# Designing a nanobody against a DUF5714 domain-containing protein

Our target was a DUF5714 domain-containing protein: MHGPEHHFLVPALLLTSYSLVTGEREALGGRLKRARERAAMVRGGSCGTHGACRAAIGTGIFVSIITGSTPLSWREWMLSNLMTGRSLHEVALAGGPRCCKRNTYIAILAAVSFVKEEWGIPIPVRRKLACEFSDLNRECRLAECPFYPGGDGGHQDA

The starting nanobody, numbered sequentially rather than by an antibody scheme: QVQLQESGGGLVQPGGSLRLSCAASGRTSSYNAMGWFRQAPGKGREFVASISRNSKYIDYTDSVKGRFTISRDNAKNTMYLQMNNLKPEDTATYYCARAKGPDTASDEDAYEHWGQGTQVTVSS

Modelled complex:
Amino acid sequence: MHGPEHHFLVPALLLTSYSLVTGEREALGGRLKRARERAAMVRGGSCGTHGACRAAIGTGIFVSIITGSTPLSWREWMLSNLMTGRSLHEVALAGGPRCCKRNTYIAILAAVSFVKEEWGIPIPVRRKLACEFSDLNRECRLAECPFYPGGDGGHQDA
Amino acid sequence: QVQLQESGGGLVQPGGSLRLSCAASGRTSSYNAMGWFRQAPGKGREFVASISRNSKYIDYTDSVKGRFTISRDNAKNTMYLQMNNLKPEDTATYYCARAKGPDTASDEDAYEHWGQGTQVTVSS
């Protein structure tokens, strides 16, 4: 089973970038530990088996951690679920089969847009990286996705 | 290090108005929500109002709705509380606070930096 070691990548990148823009460096270590623990609970292949892409769930983990959302929260709960739903919607519209690199990029951009809209927080995105992923997303260049199971796992832990 | 300083408190008659300010200083601009709490003598500190950085989310405790207006000026790193139609039960020390995250909250435990407070006294 090849699973991306990047099951935690989306919330890790977002939390790190959030820490840089807000200056909250002391909290980052604890937030990253929680994000790793929560991301590990999401099985590889959940995008196919449950309709729940790990990249999209990772954006919800990010919002949940920075807001302190719990199952008993009101707005924080809603915003965490809206974050996952928005990024999942955008990943789904890009179509299958899964492309983990593309889906990570889509999810990160959705989260950057989301936190800007909700709280006015300008999380930086590297221009060069965004440009590369835009080209891939338009055509889904399967050969360039390091996580795409092109023949070694058409139903990767699916 | 963030430091918060309230100002604008004072003595006022019932029905009067005051405007509190909370100036934030320190090295970082804050993207976190900010709020106002108050504490009357012999009572616990209670939530009054909170506002997100972009003012999209604003919460008030029920007893001040329609009378108090929270706002913030991010260019000046300052939050305000306009208090109109003041009542004797509004008498308290008012504290500003910065939340631990970007969303507004009414729970005191969601806040990590506190000002020293400014006294508001409403009496005839």
């Amino acid at each position: 089973m090849h699973g991306p070691e990047h099951h935690f990548l989306v919330p890790a990148l977002l939390l790190t970038s959030y820490s840089l823009v807000t200056g909250e460096r002391e909290a980052l270590g604890g937030r990253l530990k929680r994000a790793r623990e929560r991301a590990a609970m999401v099985r590889g292949g959940s995008c196919g088996t449950h309709g729940a892409c790990r990249a999209a769930i990772g954006t919800g983990i990010f919002v949940s951690i920075i807001t302190g959302s719990t199952p008993l929260s009101w707005r924080e709960w809603m915003l965490s679920n809206l974050m996952t739903g928005r990024s999942l919607h955008e990943v789904a519209l890009a179509g299958g089969p899964r492309c983990c690199k593309r889906n990570t990029y889509i999810a990160i951009l959705a989260a950057v847009s989301f936190v800007k809209e909700e709280w006015g927080i300008p999380i930086p995105v590297r221009r060069k990286l965004a440009c590369e992923f835009s080209d891939l997303n338009r055509e889904c260049r399967l050969a360039e996705c390091p996580f795409y199971p092109g023949g070694d796992g058409g139903h990767q832990d699916a | 290090q963030v430091q918060l300083q309230e100002s604008g408190g004072g003595l006022v008659q019932p029905g009067g108005s005051l405007r509190l300010s909370c100036a934030a200083s320190g090295r970082t601009s804050s993207y976190n929500a900010m709020g106002w709490f108050r504490q009357a003598p012999g009572k616990g500190r209670e939530f009054v109002a909170s506002i997100s950085r972009n003012s999209k989310y604003i919460d008030y405790t029920d007893s001040v709705k329609g009378r108090f207006t929270i706002s913030r000026d991010n260019a000046k790193n300052t939050m305000y509380l306009q208090m109109n139609n003041l009542k004797p039960e509004d008498t308290a020390t008012y504290y500003c606070a910065r939340a631990k995250g970007p969303d507004t909250a009414s729970d005191e435990d969601a806040y990590e930096h506190w000002g020293q407070g400014t006294q508001v006294t409403v009496s005839s």

Every structure and binding effect here is a computed estimate that only experiments could confirm.

## CDR2 and CDR3 around the target's W119

We began with R53->V + N54->Q + D59->K in CDR2. R53 grazed the target's W119 and G120, N54 hydrogen-bonded to its E118 backbone, and D59 formed a salt bridge with its R75. Relative to the starting baseline, the predicted interaction was weaker. V53 reached W119, but that hydrogen bond and salt bridge disappeared, as did binder K56's bridge to E118. Those polar losses probably outweighed the gain, and we kept the baseline.

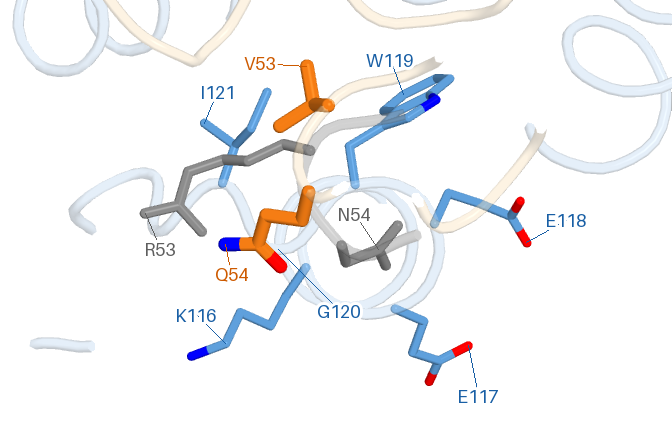
N54->Q and R53->V near target E118, W119 and G120, with old side chains gray, new ones orange and target residues blue. These views use one predicted model apiece and draw its polar contacts as dashes; a bond that most other predictions lack is treated as absent in the text.

Next came G101->S + P102->R in CDR3. G101 brushed the target's I66, while P102 rested against I66 and W119. When these were modeled, the complex was greatly destabilized. No reliable pose emerged, so we can only guess that a long, charged arginine suited this nonpolar spot poorly.

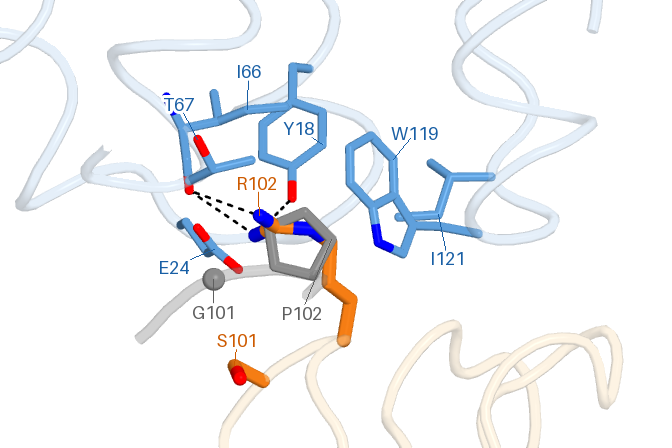
P102->R and G101->S near target Y18, I66 and W119.

Then we had S52->T + Y57->W + T104->I. S52 skimmed the target's W119, Y57 contacted R75, E118 and W119, and T104 hydrogen-bonded to R75. This design likely ranked above the baseline as a binder, and replaced it. T52 settled against W119, W57 added a hydrogen bond to the E118 backbone, and I104 lay against R75. Binder D103 gained a hydrogen bond to W119, though D59 lost its salt bridge. A closer fit plausibly helped, but we cannot credit any one mutation.

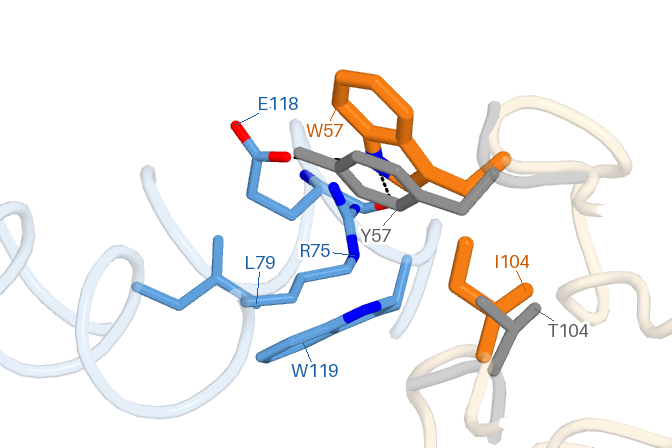
Y57->W and T104->I beside target R75, L79, E118 and W119.

## The target's T22 edge and E118 patch

Now consider S29->R + T52->I. In CDR1, S29 hydrogen-bonded to the target's T22 backbone, while T52 leaned on W119. The pair made the predicted interaction weaker than the baseline's. R29 only grazed V21 and T22. I52 still met W119, but binder N54 lost its backbone hydrogen bond, perhaps displaced by its larger neighbor.

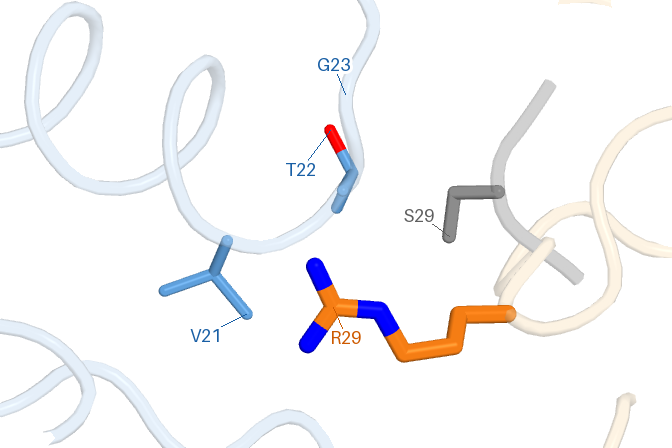
S29->R beside target V21, T22 and G23.

In N54->D + I104->F, the asparagine had been bonded to the target's E118 backbone and the isoleucine had rested on R75. The modeled complex was strongly destabilized. F104 kept the R75 contact, but D54 bonded to the G120 backbone instead, and binder K56 lost E118. Aspartate cannot donate a hydrogen bond as asparagine does, and its charge may have been unwelcome near that glutamate.

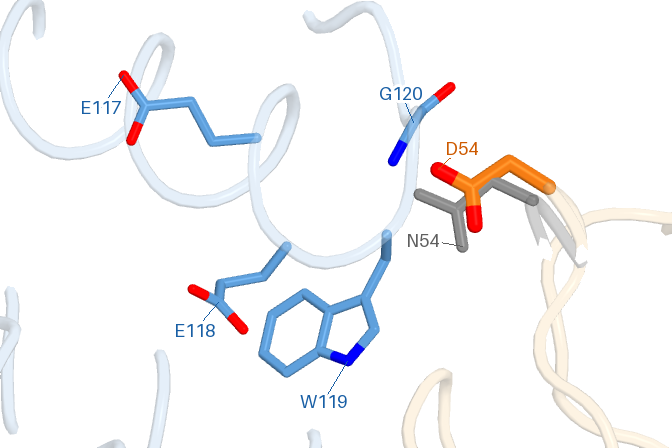
N54->D beside target E117, E118, W119 and G120.

The design S29->L + P102->M + I104->P changed the residues touching the target's T22, its I66 and W119, and its R75, respectively. It likely ranked far below the baseline. M102 reached widely, across Y18, I66, W119 and I121, but L29 lost steady contact, P104 scarcely met R75, and binder N32 and N54 lost hydrogen bonds. The extra nonpolar contact apparently could not compensate.

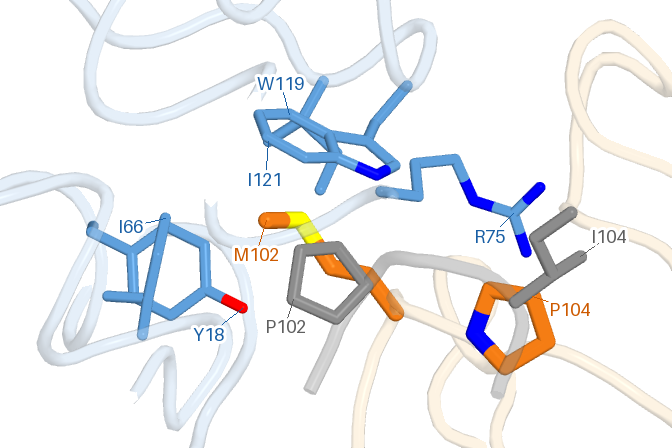
P102->M and I104->P among target Y18, I66, R75, W119 and I121.

What about T52->L + I104->L, at residues lying against the target's W119 and R75? The predicted interaction was much weaker than the baseline's. Both leucines kept those partners, yet binder N54 and W57 lost their hydrogen bonds to the E118 backbone. As with isoleucine, extra bulk at 52 may have nudged CDR2 out of place.

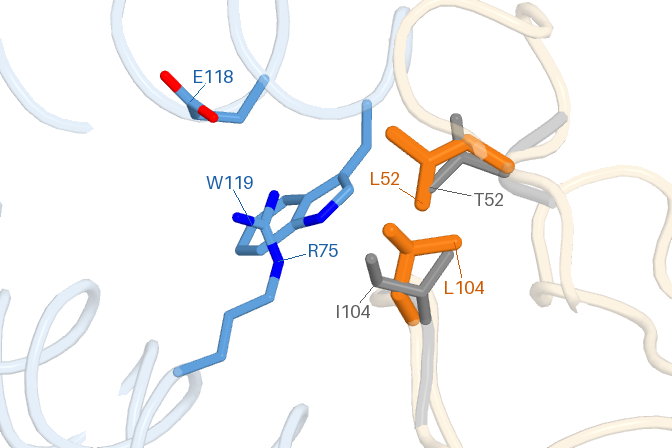
T52->L and I104->L near target R75, E118 and W119.

## CDR1 and CDR3 around the target's V21 and E24

We turned to S29->G + P102->A. Recall that S29 bonded to the target's T22, and P102 sat against I66 and W119. In the model, the complex was stabilized, and this became the baseline. G29 made no steady contact, A102's backbone hydrogen-bonded to E24, and binder W57 reached L79. Unlike proline, alanine has a backbone NH to donate, which may have helped. Several contacts were also lost, so the explanation is incomplete.

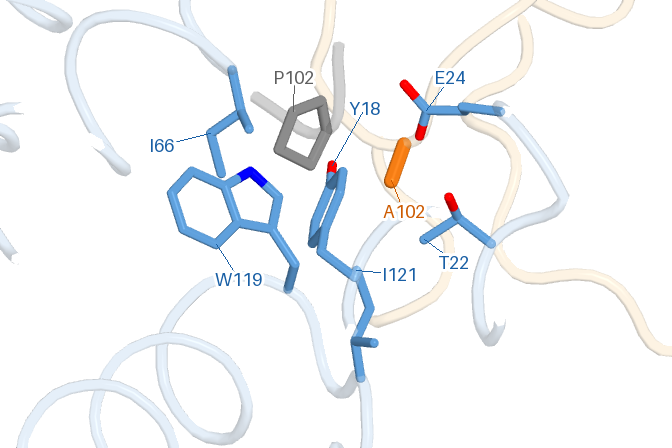
P102->A near target E24, I66 and W119.

That brought us to Y31->W + K100->R + G101->A + A110->G. Y31 lay against the target's V21, I121 and P122, K100 and G101 grazed E24, and A110 had no steady partner. The design likely ranked above the baseline, and we carried all four mutations forward. W31 added T22 and G120 to the tyrosine's contacts, while the other three gained nothing evident. A broader ring on this largely nonpolar patch is a plausible cause, though it was never tested alone.

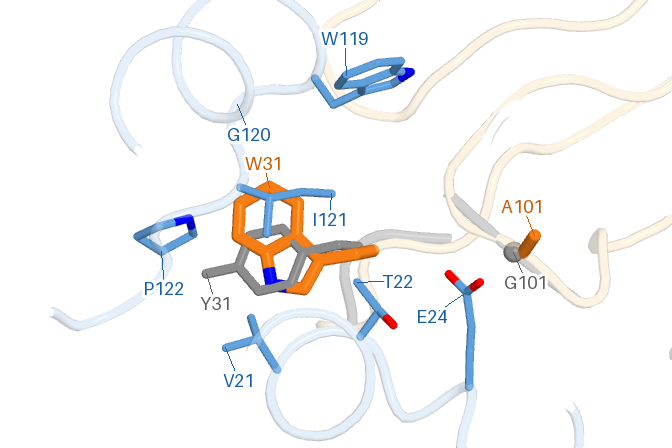
Y31->W and G101->A near target V21, T22, E24, G120, I121 and P122.

Next was W31->Y + W57->Y + R100->K + A101->T. W31 covered the target's V21 patch, W57 spanned R75, L79, E118 and W119, and R100 and A101 skimmed E24. Relative to the baseline, predicted binding was much weaker. Y31 lost G120, and Y57 lost L79, W119 and the E118 backbone bond. T101 reached I66 and T67, but binder A102 let go of E24. The smaller rings and a shifted CDR3 may both have contributed.

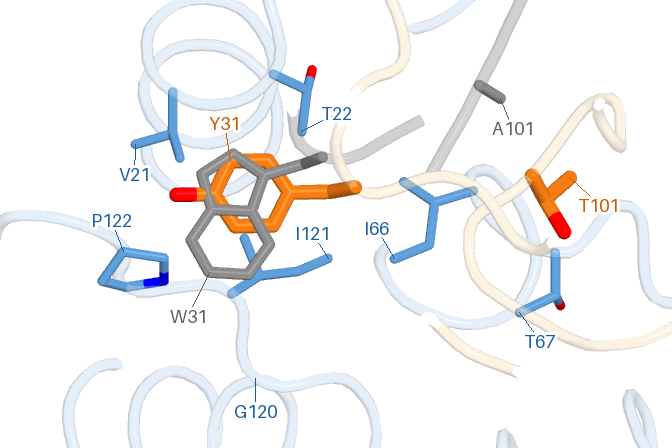
W31->Y and A101->T near target V21, I66, T67 and P122.

## The contacts with the target's E118 and R75

In N32->Y + N54->I + I104->D, N32 by then had no steady partner, N54 held the target's E118 backbone, and I104 lay along R75. The modeled complex was severely destabilized, with no trustworthy pose. Isoleucine's side chain cannot make N54's hydrogen bond, which offers one possible reason.

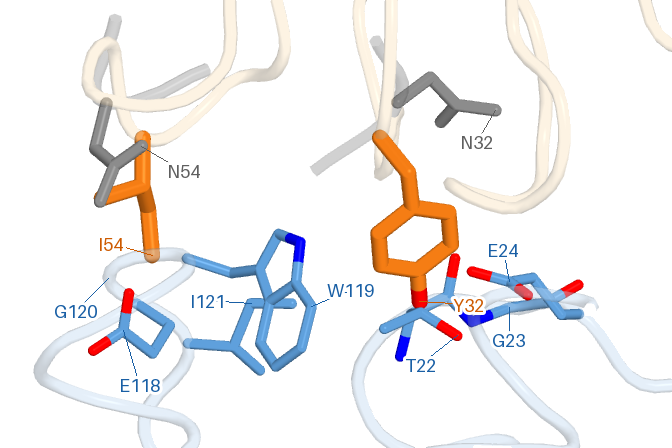
N54->I and N32->Y, laid onto the earlier pose, near target E24, E118 and W119.

The pair N54->S + W57->M changed two residues that hydrogen-bonded to the target's E118 backbone and touched W119. It likely ranked far below the baseline. The model could not place this binder convincingly, perhaps because serine is shorter and methionine lacks both the ring and its NH.

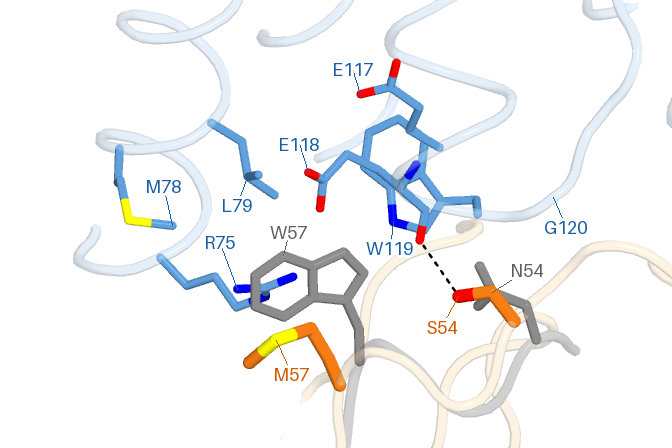
W57->M and N54->S near target R75, L79, E118 and W119.

Then came T52->N + N54->G + A102->D + D103->V. T52 and N54 touched the target's W119, A102 bonded to E24, and D103 paired with R75 and bonded to W119. The predicted interaction was far weaker than the baseline's, and the pose was uncertain. Removing a salt bridge while placing an acid near E24 could both have hurt.

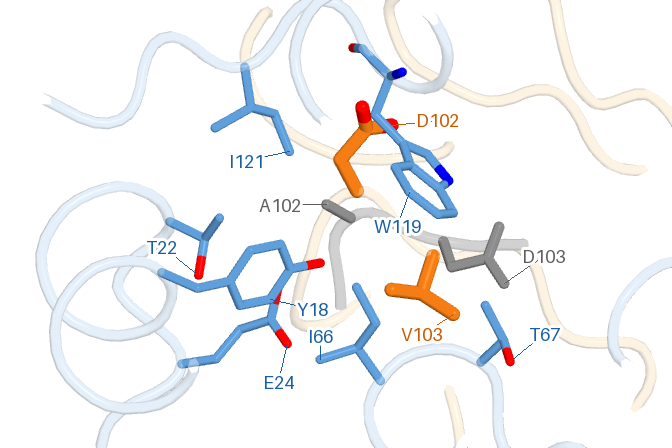
D103->V and A102->D, laid onto the earlier pose, near target E24, I66 and W119.

With N54->S + K56->R + D103->L, we changed the partners of the target's E118 backbone, E118 side chain and R75, respectively. The modeled complex was greatly destabilized, again without a dependable pose. Arginine preserved the charge at 56, so suspicion falls more on the shortened residue 54 and the lost charge at 103.

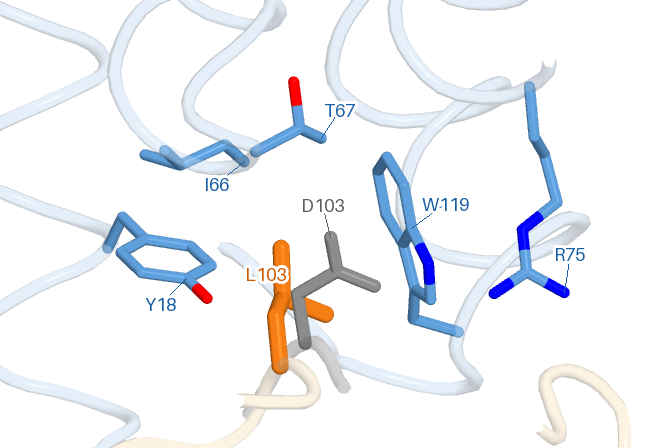
D103->L near target Y18, I66, R75 and W119.

In W31->M + A101->N + I104->A, the old residues covered the target's V21 patch, grazed E24 and rested on R75, respectively. The design likely ranked far below the baseline. The binder shifted, with M31 making no steady contact and A104 only brushing E76. N101 reached the target's R31, I66 and T67, but that probably could not replace two nonpolar supports.

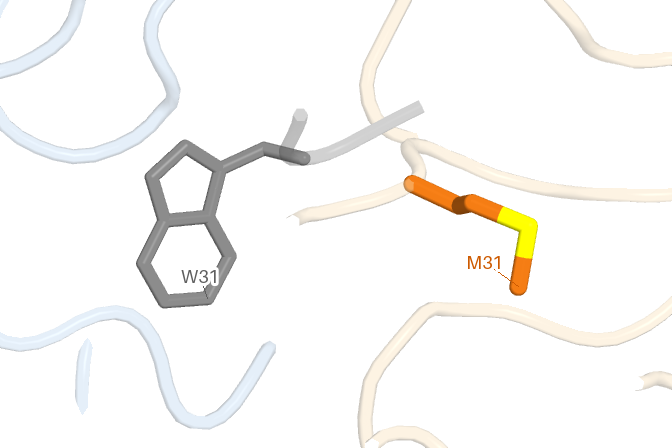
W31->M, with the old binder laid onto the new pose and no target residue close enough to draw.

## What this target wants

The best design combined S29->G + Y31->W + S52->T + Y57->W + K100->R + G101->A + P102->A + T104->I + A110->G. It had a confidently modeled interface and was predicted to bind far better than the start.

Its sequence: QVQLQESGGGLVQPGGSLRLSCAASGRTGSWNAMGWFRQAPGKGREFVASITRNSKWIDYTDSVKGRFTISRDNAKNTMYLQMNNLKPEDTATYYCARARAADIASDEDGYEHWGQGTQVTVSS

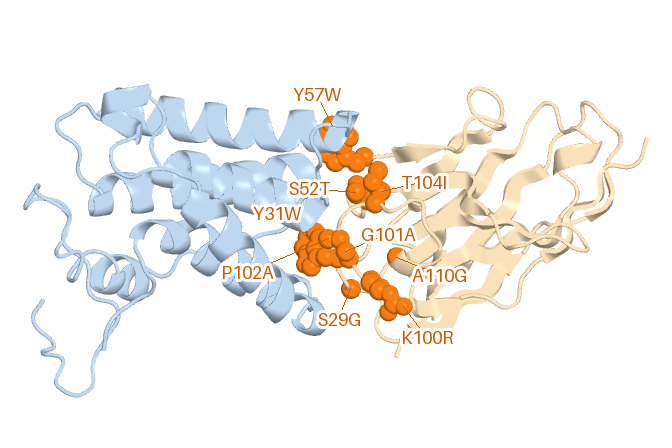
The final complex, with the target pale blue, the binder pale orange and side chains changed from the start as orange spheres.

Mutations always came in groups, so advice on single positions is an inference. The predictions favored broad rings at binder positions 31 and 57, one covering the target's V21, T22, I121 and P122, the other spanning R75, L79, E118 and W119. They favored a compact threonine at 52 against W119, asparagine at 54 for the E118 backbone, and lysine at 56 for its charge. In CDR3, they favored alanine at 102 with its backbone available to E24, and aspartate at 103 and isoleucine at 104 for R75.

They argued against replacing N54 or D103, shrinking either tryptophan, enlarging 52, or putting long or charged side chains at 29 or 102. Above all, they disfavored buying new contacts at the cost of the hydrogen bonds to the target's E118.